Engineer: How does a nanobody hold a site that mixes charged side chains, nonpolar patches and exposed backbone? The target is a bacterial HicA family toxin from a type II toxin-antitoxin system.

Target sequence: MPKDFYPELSRLLREAGWGPVSGGKGSHEKWRHPDQAHALLVPRSKSRHTANGILKQAGLPKTF

Starting nanobody: EVQLVESGGGLVKPGGSLRLSCAASGFTVSMAYMAWFRQAPGKEREFVSAIDVNGDTRYADSVKGRFTISRDNAKNSLYLQMNSLRAEDTAVYYCAARYIARTGGRISAYNVWGQGTLVTVSS

In silico complex, binder last:
Amino acid sequence: MPKDFYPELSRLLREAGWGPVSGGKGSHEKWRHPDQAHALLVPRSKSRHTANGILKQAGLPKTF
Amino acid sequence: EVQLVESGGGLVKPGGSLRLSCAASGFTVSMAYMAWFRQAPGKEREFVSAIDVNGDTRYADSVKGRFTISRDNAKNSLYLQMNSLRAEDTAVYYCAARYIARTGGRISAYNVWGQGTLVTVSS
Repeated sequence: MPKDFYPELSRLLREAGWGPVSGGKGSHEKWRHPDQAHALLVPRSKSRHTANGILKQAGLPKTF
Repeated sequence: EVQLVESGGGLVKPGGSLRLSCAASGFTVSMAYMAWFRQAPGKEREFVSAIDVNGDTRYADSVKGRFTISRDNAKNSLYLQMNSLRAEDTAVYYCAARYIARTGGRISAYNVWGQGTLVTVSS
């Protein structure tokens, strides 16, 4: 089966203080951090590129 | 051992300037989300400014145009230049970081805070 990066991405985001909130759109979840003004739109995706892109949007280094 | 150590706080008159420093050890500031927060007596801690791994900066509306965040990768340090200070800027200022590191064979995210440096703006 293809590797799914979403479980590890979501763990890292939670460890960094992000959490999912209501108001997602389509296949995307909305995530917020209490100390940051911008939300993340996190797709349900197996892609390494997408997972690293979300880390970049969170202001964190790519790790996958 | 991971540490953040703030310095540069003090007493200054309204309209004055101060530069805060935050020396980091145990991780690289250019590979972390770095931020300044402040807490005035009897208030909740509030966001002041941040610089992320991409070099993008952000400021609270109350400090835009007066404060400038920067980092010096060679000194592994974060700075906050505070100009046109007002009494409302009186607070303990905290340096904070979110970084990623391998611990026990697995990659994890960490949050670390300094102990703070007091800035008092008073006539």

Analyst: Every structure and outcome here is predicted, and none is experimentally tested. Numbering runs sequentially along each chain, without an antibody scheme.

Engineer: Does Asp52Asn with Ala109Val cost us any binding?

Analyst: Yes, a large predicted loss. The binder's Asp52, in CDR2, rests on target Gly59. Its Ala109, in CDR3, lies against target Glu15 and Ala16, with a backbone hydrogen bond to Glu15. The variant has no reliable pose, so the cause is unclear.

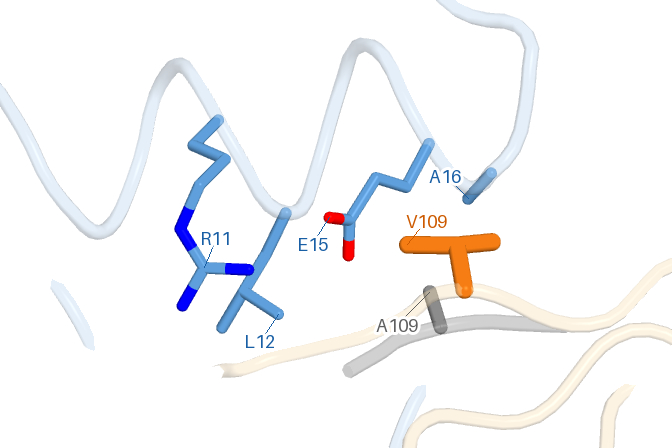
Ala109Val is overlaid on the earlier pose near target Glu15 and Ala16, with the old side chain gray, the new orange and target residues blue. Dashes in these pictures mark polar contacts in a single prediction; the discussion ignores those that don't recur across predictions.

Engineer: What do Thr103Ser and Arg106Tyr, both in CDR3, do to affinity?

Analyst: They sharply reduce predicted affinity. Thr103 has no steady contact, but Arg106 forms a salt bridge with target Glu15 while lying against the like-charged Arg11. Losing that bridge may matter in this design, though the new contacts are uncertain.

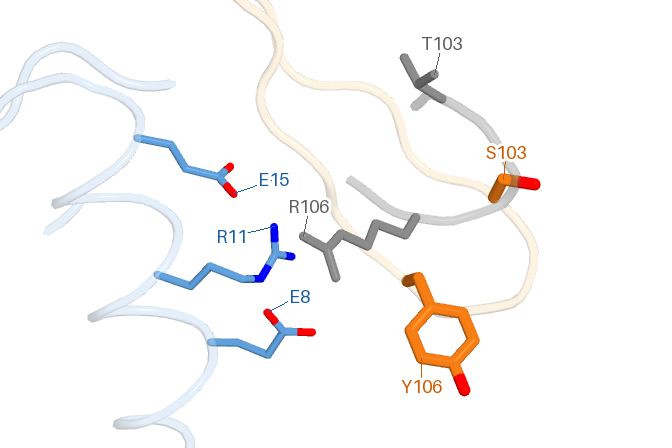
Arg106Tyr and Thr103Ser are shown with target Glu8, Arg11 and Glu15.

Engineer: True or false: the CDR3 swaps Ile107Tyr and Asn111Leu favor binding.

Analyst: False; they are predicted to disfavor it. Ile107 touches target Thr63, and Asn111 hydrogen-bonds to the backbone of target Glu15. A leucine side chain cannot make that bond, but without a dependable pose neither swap can be singled out.

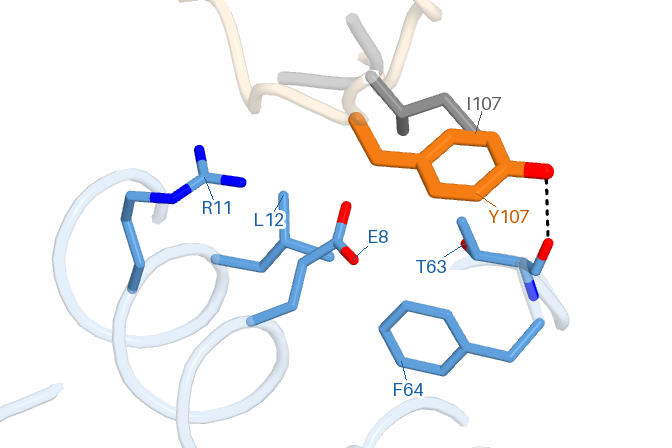
Ile107Tyr is shown with target Arg11, Leu12, Thr63 and Phe64.

Engineer: Is Arg98Ser with Arg106Leu worse than the working design?

Analyst: Yes, far worse in the prediction. Arg98, in CDR3, lies against target Ala16 and hydrogen-bonds to His33 and Gln36. Both that arginine and the Arg106 salt bridge go, and what replaces their contacts is unresolved.

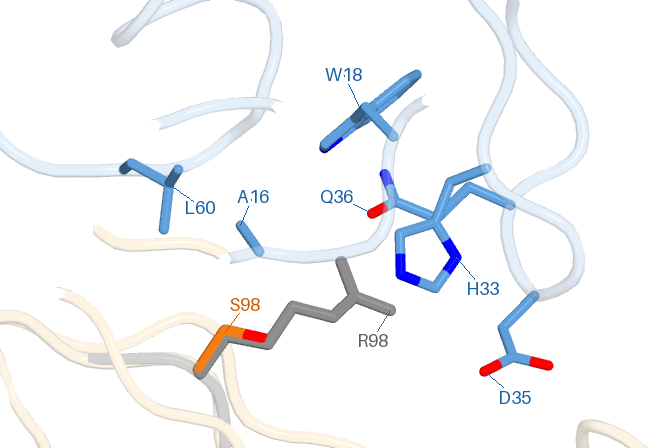
Arg98Ser is overlaid on the earlier pose near target Ala16, His33 and Gln36.

Engineer: Does Arg98Ser cost binding when paired with Val53Ile?

Analyst: Yes, predicted binding falls steeply. Val53, in CDR2, sits on the target loop from Gly59 to Pro61, bonding backbone to backbone with Gly59. Isoleucine might crowd that loop, but the variant cannot be placed reliably and either swap could contribute.

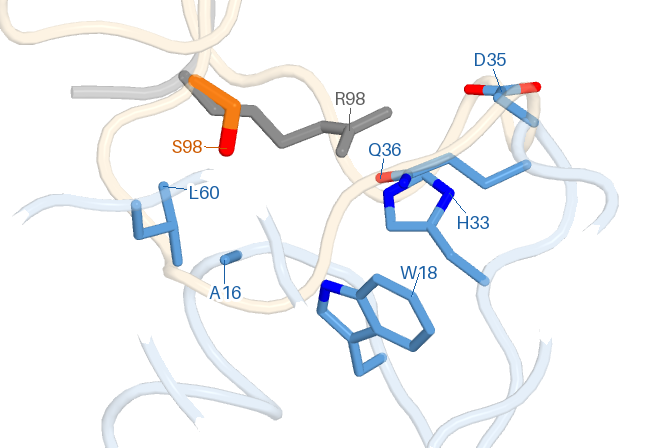
Arg98Ser is laid onto the earlier pose beside target His33, Gln36 and Leu60.

Engineer: What do Arg98His and Ile107Tyr do to affinity?

Analyst: They reduce computed affinity. Histidine has less reach than arginine toward target His33 and Gln36, and tyrosine adds bulk near Thr63. No trustworthy pose shows which matters.

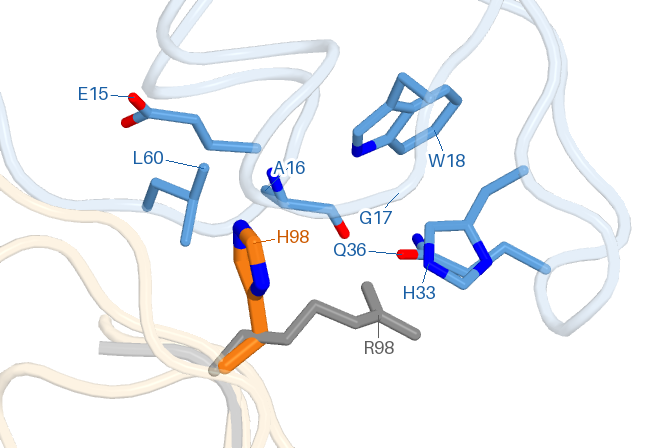
Arg98His is overlaid on the earlier pose near target Ala16, His33 and Gln36.

Engineer: True or false: Arg98Lys with Arg106Glu favors binding.

Analyst: False; predicted binding is far weaker. Lysine keeps the charge at 98, but Glu106 puts an acid where arginine pairs with target Glu15. Repulsion is plausible, though the pose is uncertain. The starting sequence remains the working design.

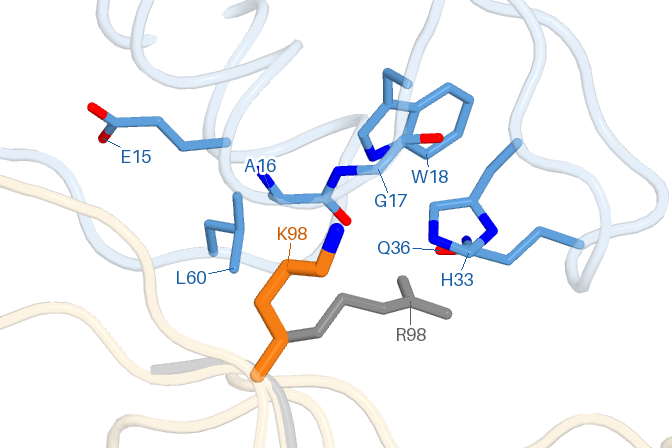
Arg98Lys is overlaid on the earlier pose near target Glu15, His33 and Gln36.

Engineer: Is Thr103Ser with Tyr110Lys a worse binder?

Analyst: No, it is predicted to be better, and both swaps carry forward. Neither CDR3 position steadily touches the target before or after. However, binder Arg102 gains a hydrogen bond to the backbone of target Thr63, suggesting an indirect effect on loop shape.

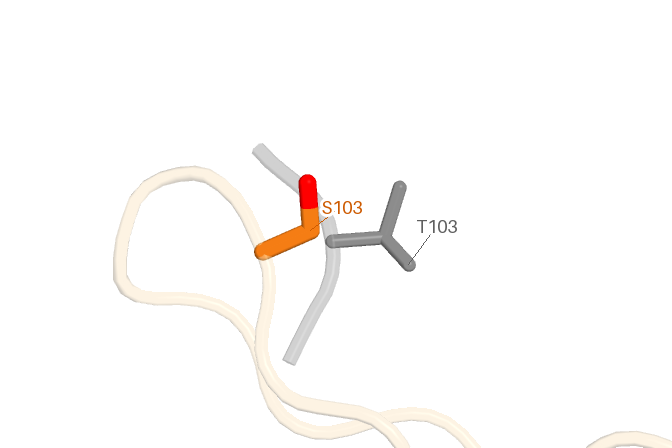
Thr103Ser is shown with no target residue close enough to draw.

Engineer: Do Arg58Asn and Arg98Thr cost the new working design anything?

Analyst: No, it gains predicted binding, and both are kept. Position 58, in CDR2, gives up its contact with target His38. Thr98 loses the hydrogen bonds to target His33 and Gln36, but keeps Ala16 and adds Leu60. A compact fit on those nonpolar residues may outweigh the lost bonds, although this round does not separate the swaps.

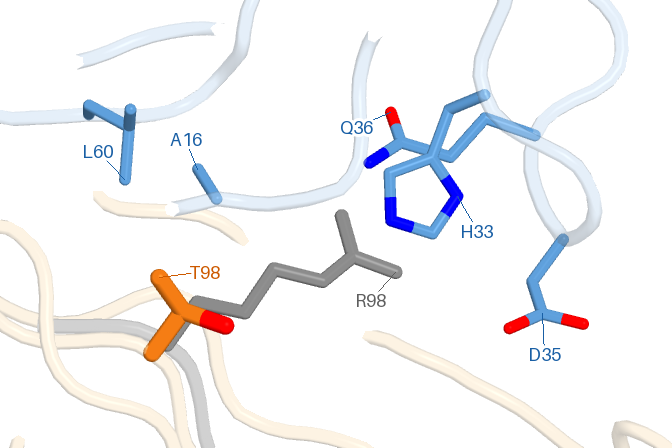
Arg98Thr is shown with target Ala16, His33, Gln36 and Leu60.

Engineer: How do Val53Phe and Arg106Tyr affect affinity?

Analyst: They lower the expected affinity. Phe53 keeps the backbone bond to target Gly59 and touches Leu60 and Pro61, but no longer nestles against Gly59. Arg106 lacks its salt bridge in this working design, and tyrosine replaces its like-charge encounter with target Arg11 with packing and a hydrogen bond. That looks helpful, so the ring at 53 is the likelier problem.

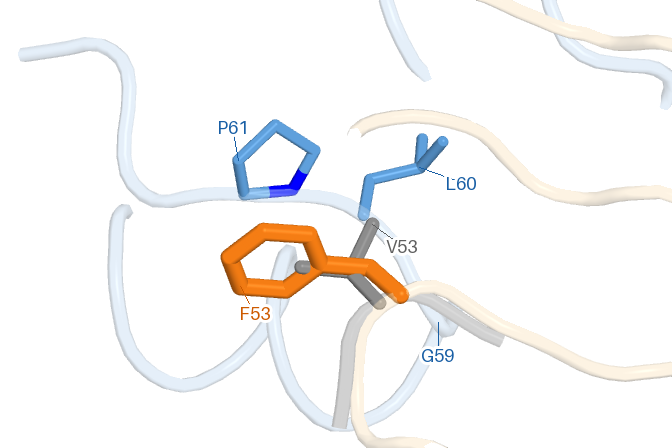
Val53Phe is shown with target Gly59, Leu60 and Pro61.

Engineer: True or false: Asp52Asn with Ala109Val favors binding in this background.

Analyst: False; modelled binding weakens. Asn52 still rests on target Gly59, while Val109 keeps alanine's contacts and adds target Leu12. The contacts do not explain the loss.

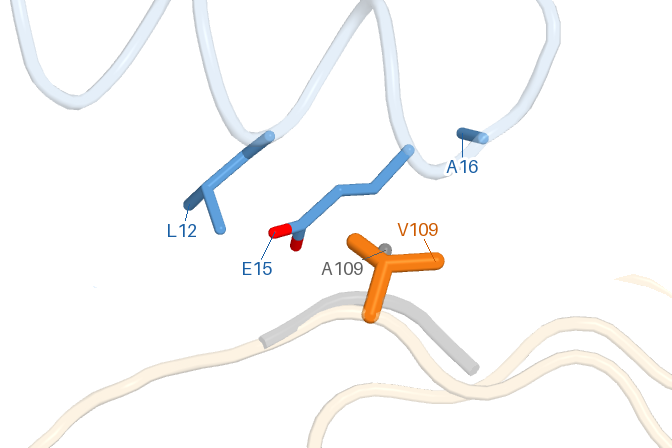
Ala109Val is shown with target Leu12, Glu15 and Ala16.

Engineer: Is Ile107Gln with Ala109Arg worse than the working design?

Analyst: Yes, by a wide predicted margin. Ile107 now lies against target Leu12, Thr63 and Phe64, and Ala109 sits close to the target helix. A polar amide and a long charged chain probably suit those spots poorly, though no firm pose emerges.

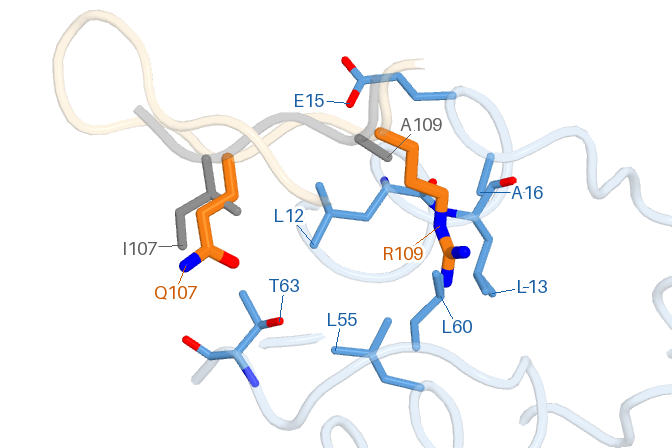
Ile107Gln and Ala109Arg are overlaid on the earlier pose near target Leu12, Ala16 and Thr63.

Engineer: Does Met31Glu with Ala109Val cost binding?

Analyst: Yes, a loss is predicted. Met31, in CDR1, rests on target Pro61, whereas glutamate only grazes it, perhaps because a charged group suits that nonpolar ring poorly. Val109 again adds target Leu12, so an extra contact does not guarantee improvement.

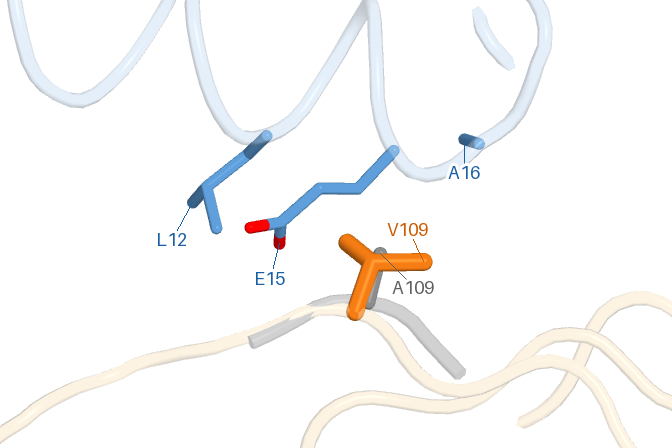
Ala109Val appears beside target Leu12, Glu15 and Ala16.

Engineer: What do Ile107Tyr and Ala109Pro do to affinity?

Analyst: They greatly reduce predicted affinity. Proline has no backbone amide hydrogen and could disrupt the bond to target Glu15, while tyrosine may crowd Leu12 and Phe64. Both are inferences, since the variant's placement is unresolved.

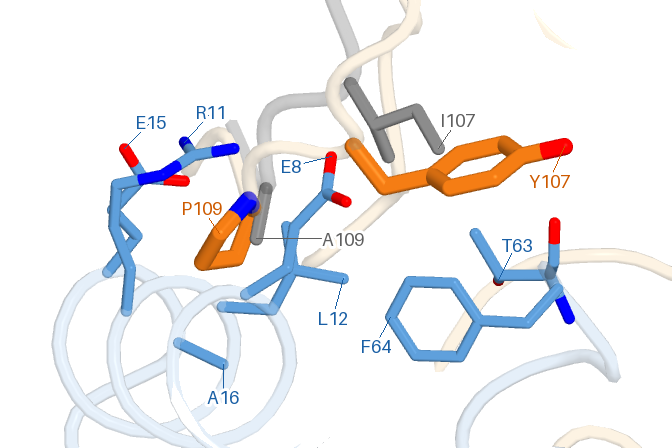
Ile107Tyr and Ala109Pro are overlaid on the earlier pose near target Leu12, Glu15 and Phe64.

Engineer: True or false: Val53Ser with Arg106Tyr favors binding.

Analyst: True in the prediction, and both join the working design. Ser53 keeps the backbone pairing with target Gly59 and the contact with Leu60 and Pro61, and adds hydrogen bonds to the backbone of Gly59 and Leu60. Tyr106 again bonds to target Arg11. Only position 53 differs from the Val53Phe round, so serine outperforms phenylalanine, probably because its hydroxyl satisfies the exposed backbone.

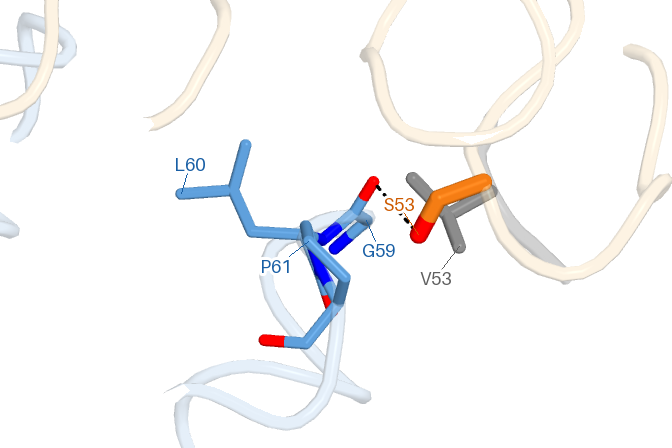
Val53Ser is shown with target Gly59, Leu60 and Pro61.

Engineer: Is Thr98Ser with Ile100Asn a worse binder?

Analyst: Yes, it is predicted to be far worse. Thr98 touches target Ala16 and Leu60, and Ile100, also in CDR3, touches Pro61. Both swaps remove nonpolar surface, a plausible cause that no reliable pose confirms.

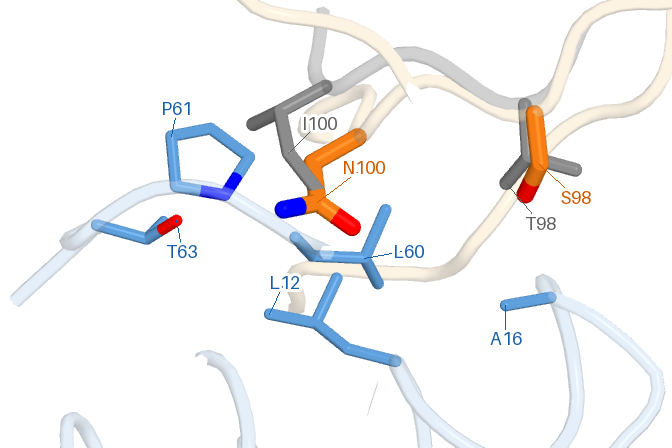
Thr98Ser and Ile100Asn are overlaid on the earlier pose near target Ala16, Leu60 and Pro61.

Engineer: Do Met31Phe and Thr98Glu cost us anything?

Analyst: Yes, much of the predicted binding. Phenylalanine replaces a flexible chain at target Pro61 with a rigid ring, and glutamate brings charge toward Ala16 and Leu60. Burying that charge could be costly, but the new arrangement is uncertain.

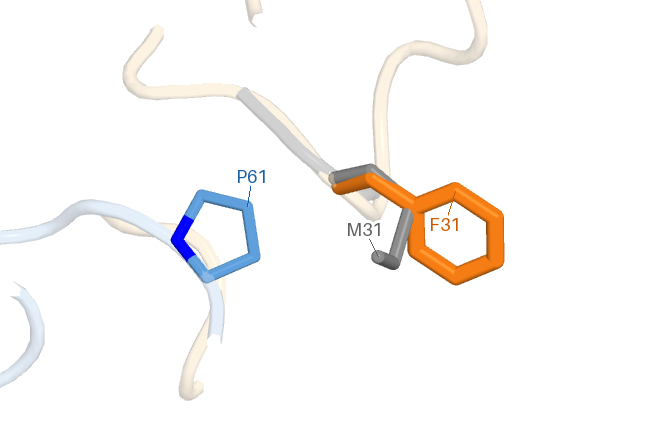
Met31Phe is overlaid on the earlier pose near target Pro61.

Engineer: How do Ser108Leu and Ala109Arg change affinity?

Analyst: Computed affinity drops sharply. Ser108, in CDR3, only brushes target Arg11, Leu12 and Glu15, while Ala109 fits against that same helix. Two larger side chains may push the loop away, though the variant has no convincing pose.

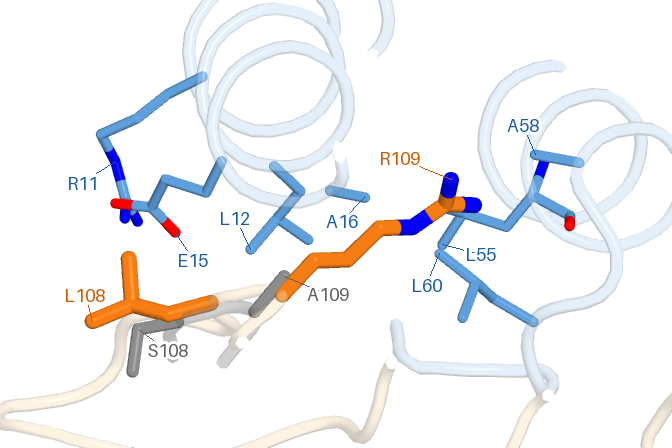
Ala109Arg and Ser108Leu are overlaid on the earlier pose near target Leu12, Glu15 and Ala16.

Engineer: Which design is best overall?

Analyst: The one carrying Val53Ser, Arg58Asn, Arg98Thr, Thr103Ser, Arg106Tyr and Tyr110Lys. It is predicted to bind far better than the start, with a confidently modelled interface.

Final nanobody: EVQLVESGGGLVKPGGSLRLSCAASGFTVSMAYMAWFRQAPGKEREFVSAIDSNGDTNYADSVKGRFTISRDNAKNSLYLQMNSLRAEDTAVYYCAATYIARSGGYISAKNVWGQGTLVTVSS

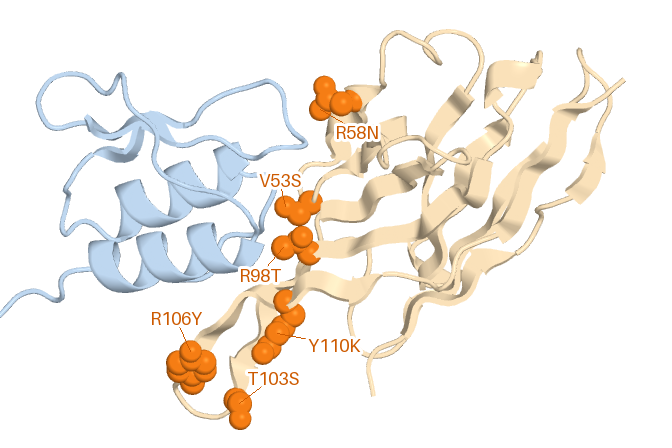
The final complex shows the target in pale blue, the binder in pale orange and side chains that differ from the start as orange spheres.

Engineer: What does this target want from a binder?

Analyst: The predictions favor hydrogen bonds to its backbone, made by binder Ser53, Asn54, Arg102 and Asn111, around close nonpolar packing. Binder Met31 and Ile100 cover target Pro61, compact Thr98 meets target Ala16 and Leu60, and aliphatic Ile107 meets target Leu12 and Phe64. Along the helix, they favor a small alanine at 109 and accommodate a neutral, hydrogen-bonding tyrosine at 106 facing target Arg11.

They disfavor variants with bulk at 53 or 109, polar replacements at 100 or 107, or an acid at 31 or 98. Every round pairs swaps, so these preferences are inferred, and context matters: Thr103Ser with Arg106Tyr fares badly in the starting design, yet both belong to the design the predictions favor most.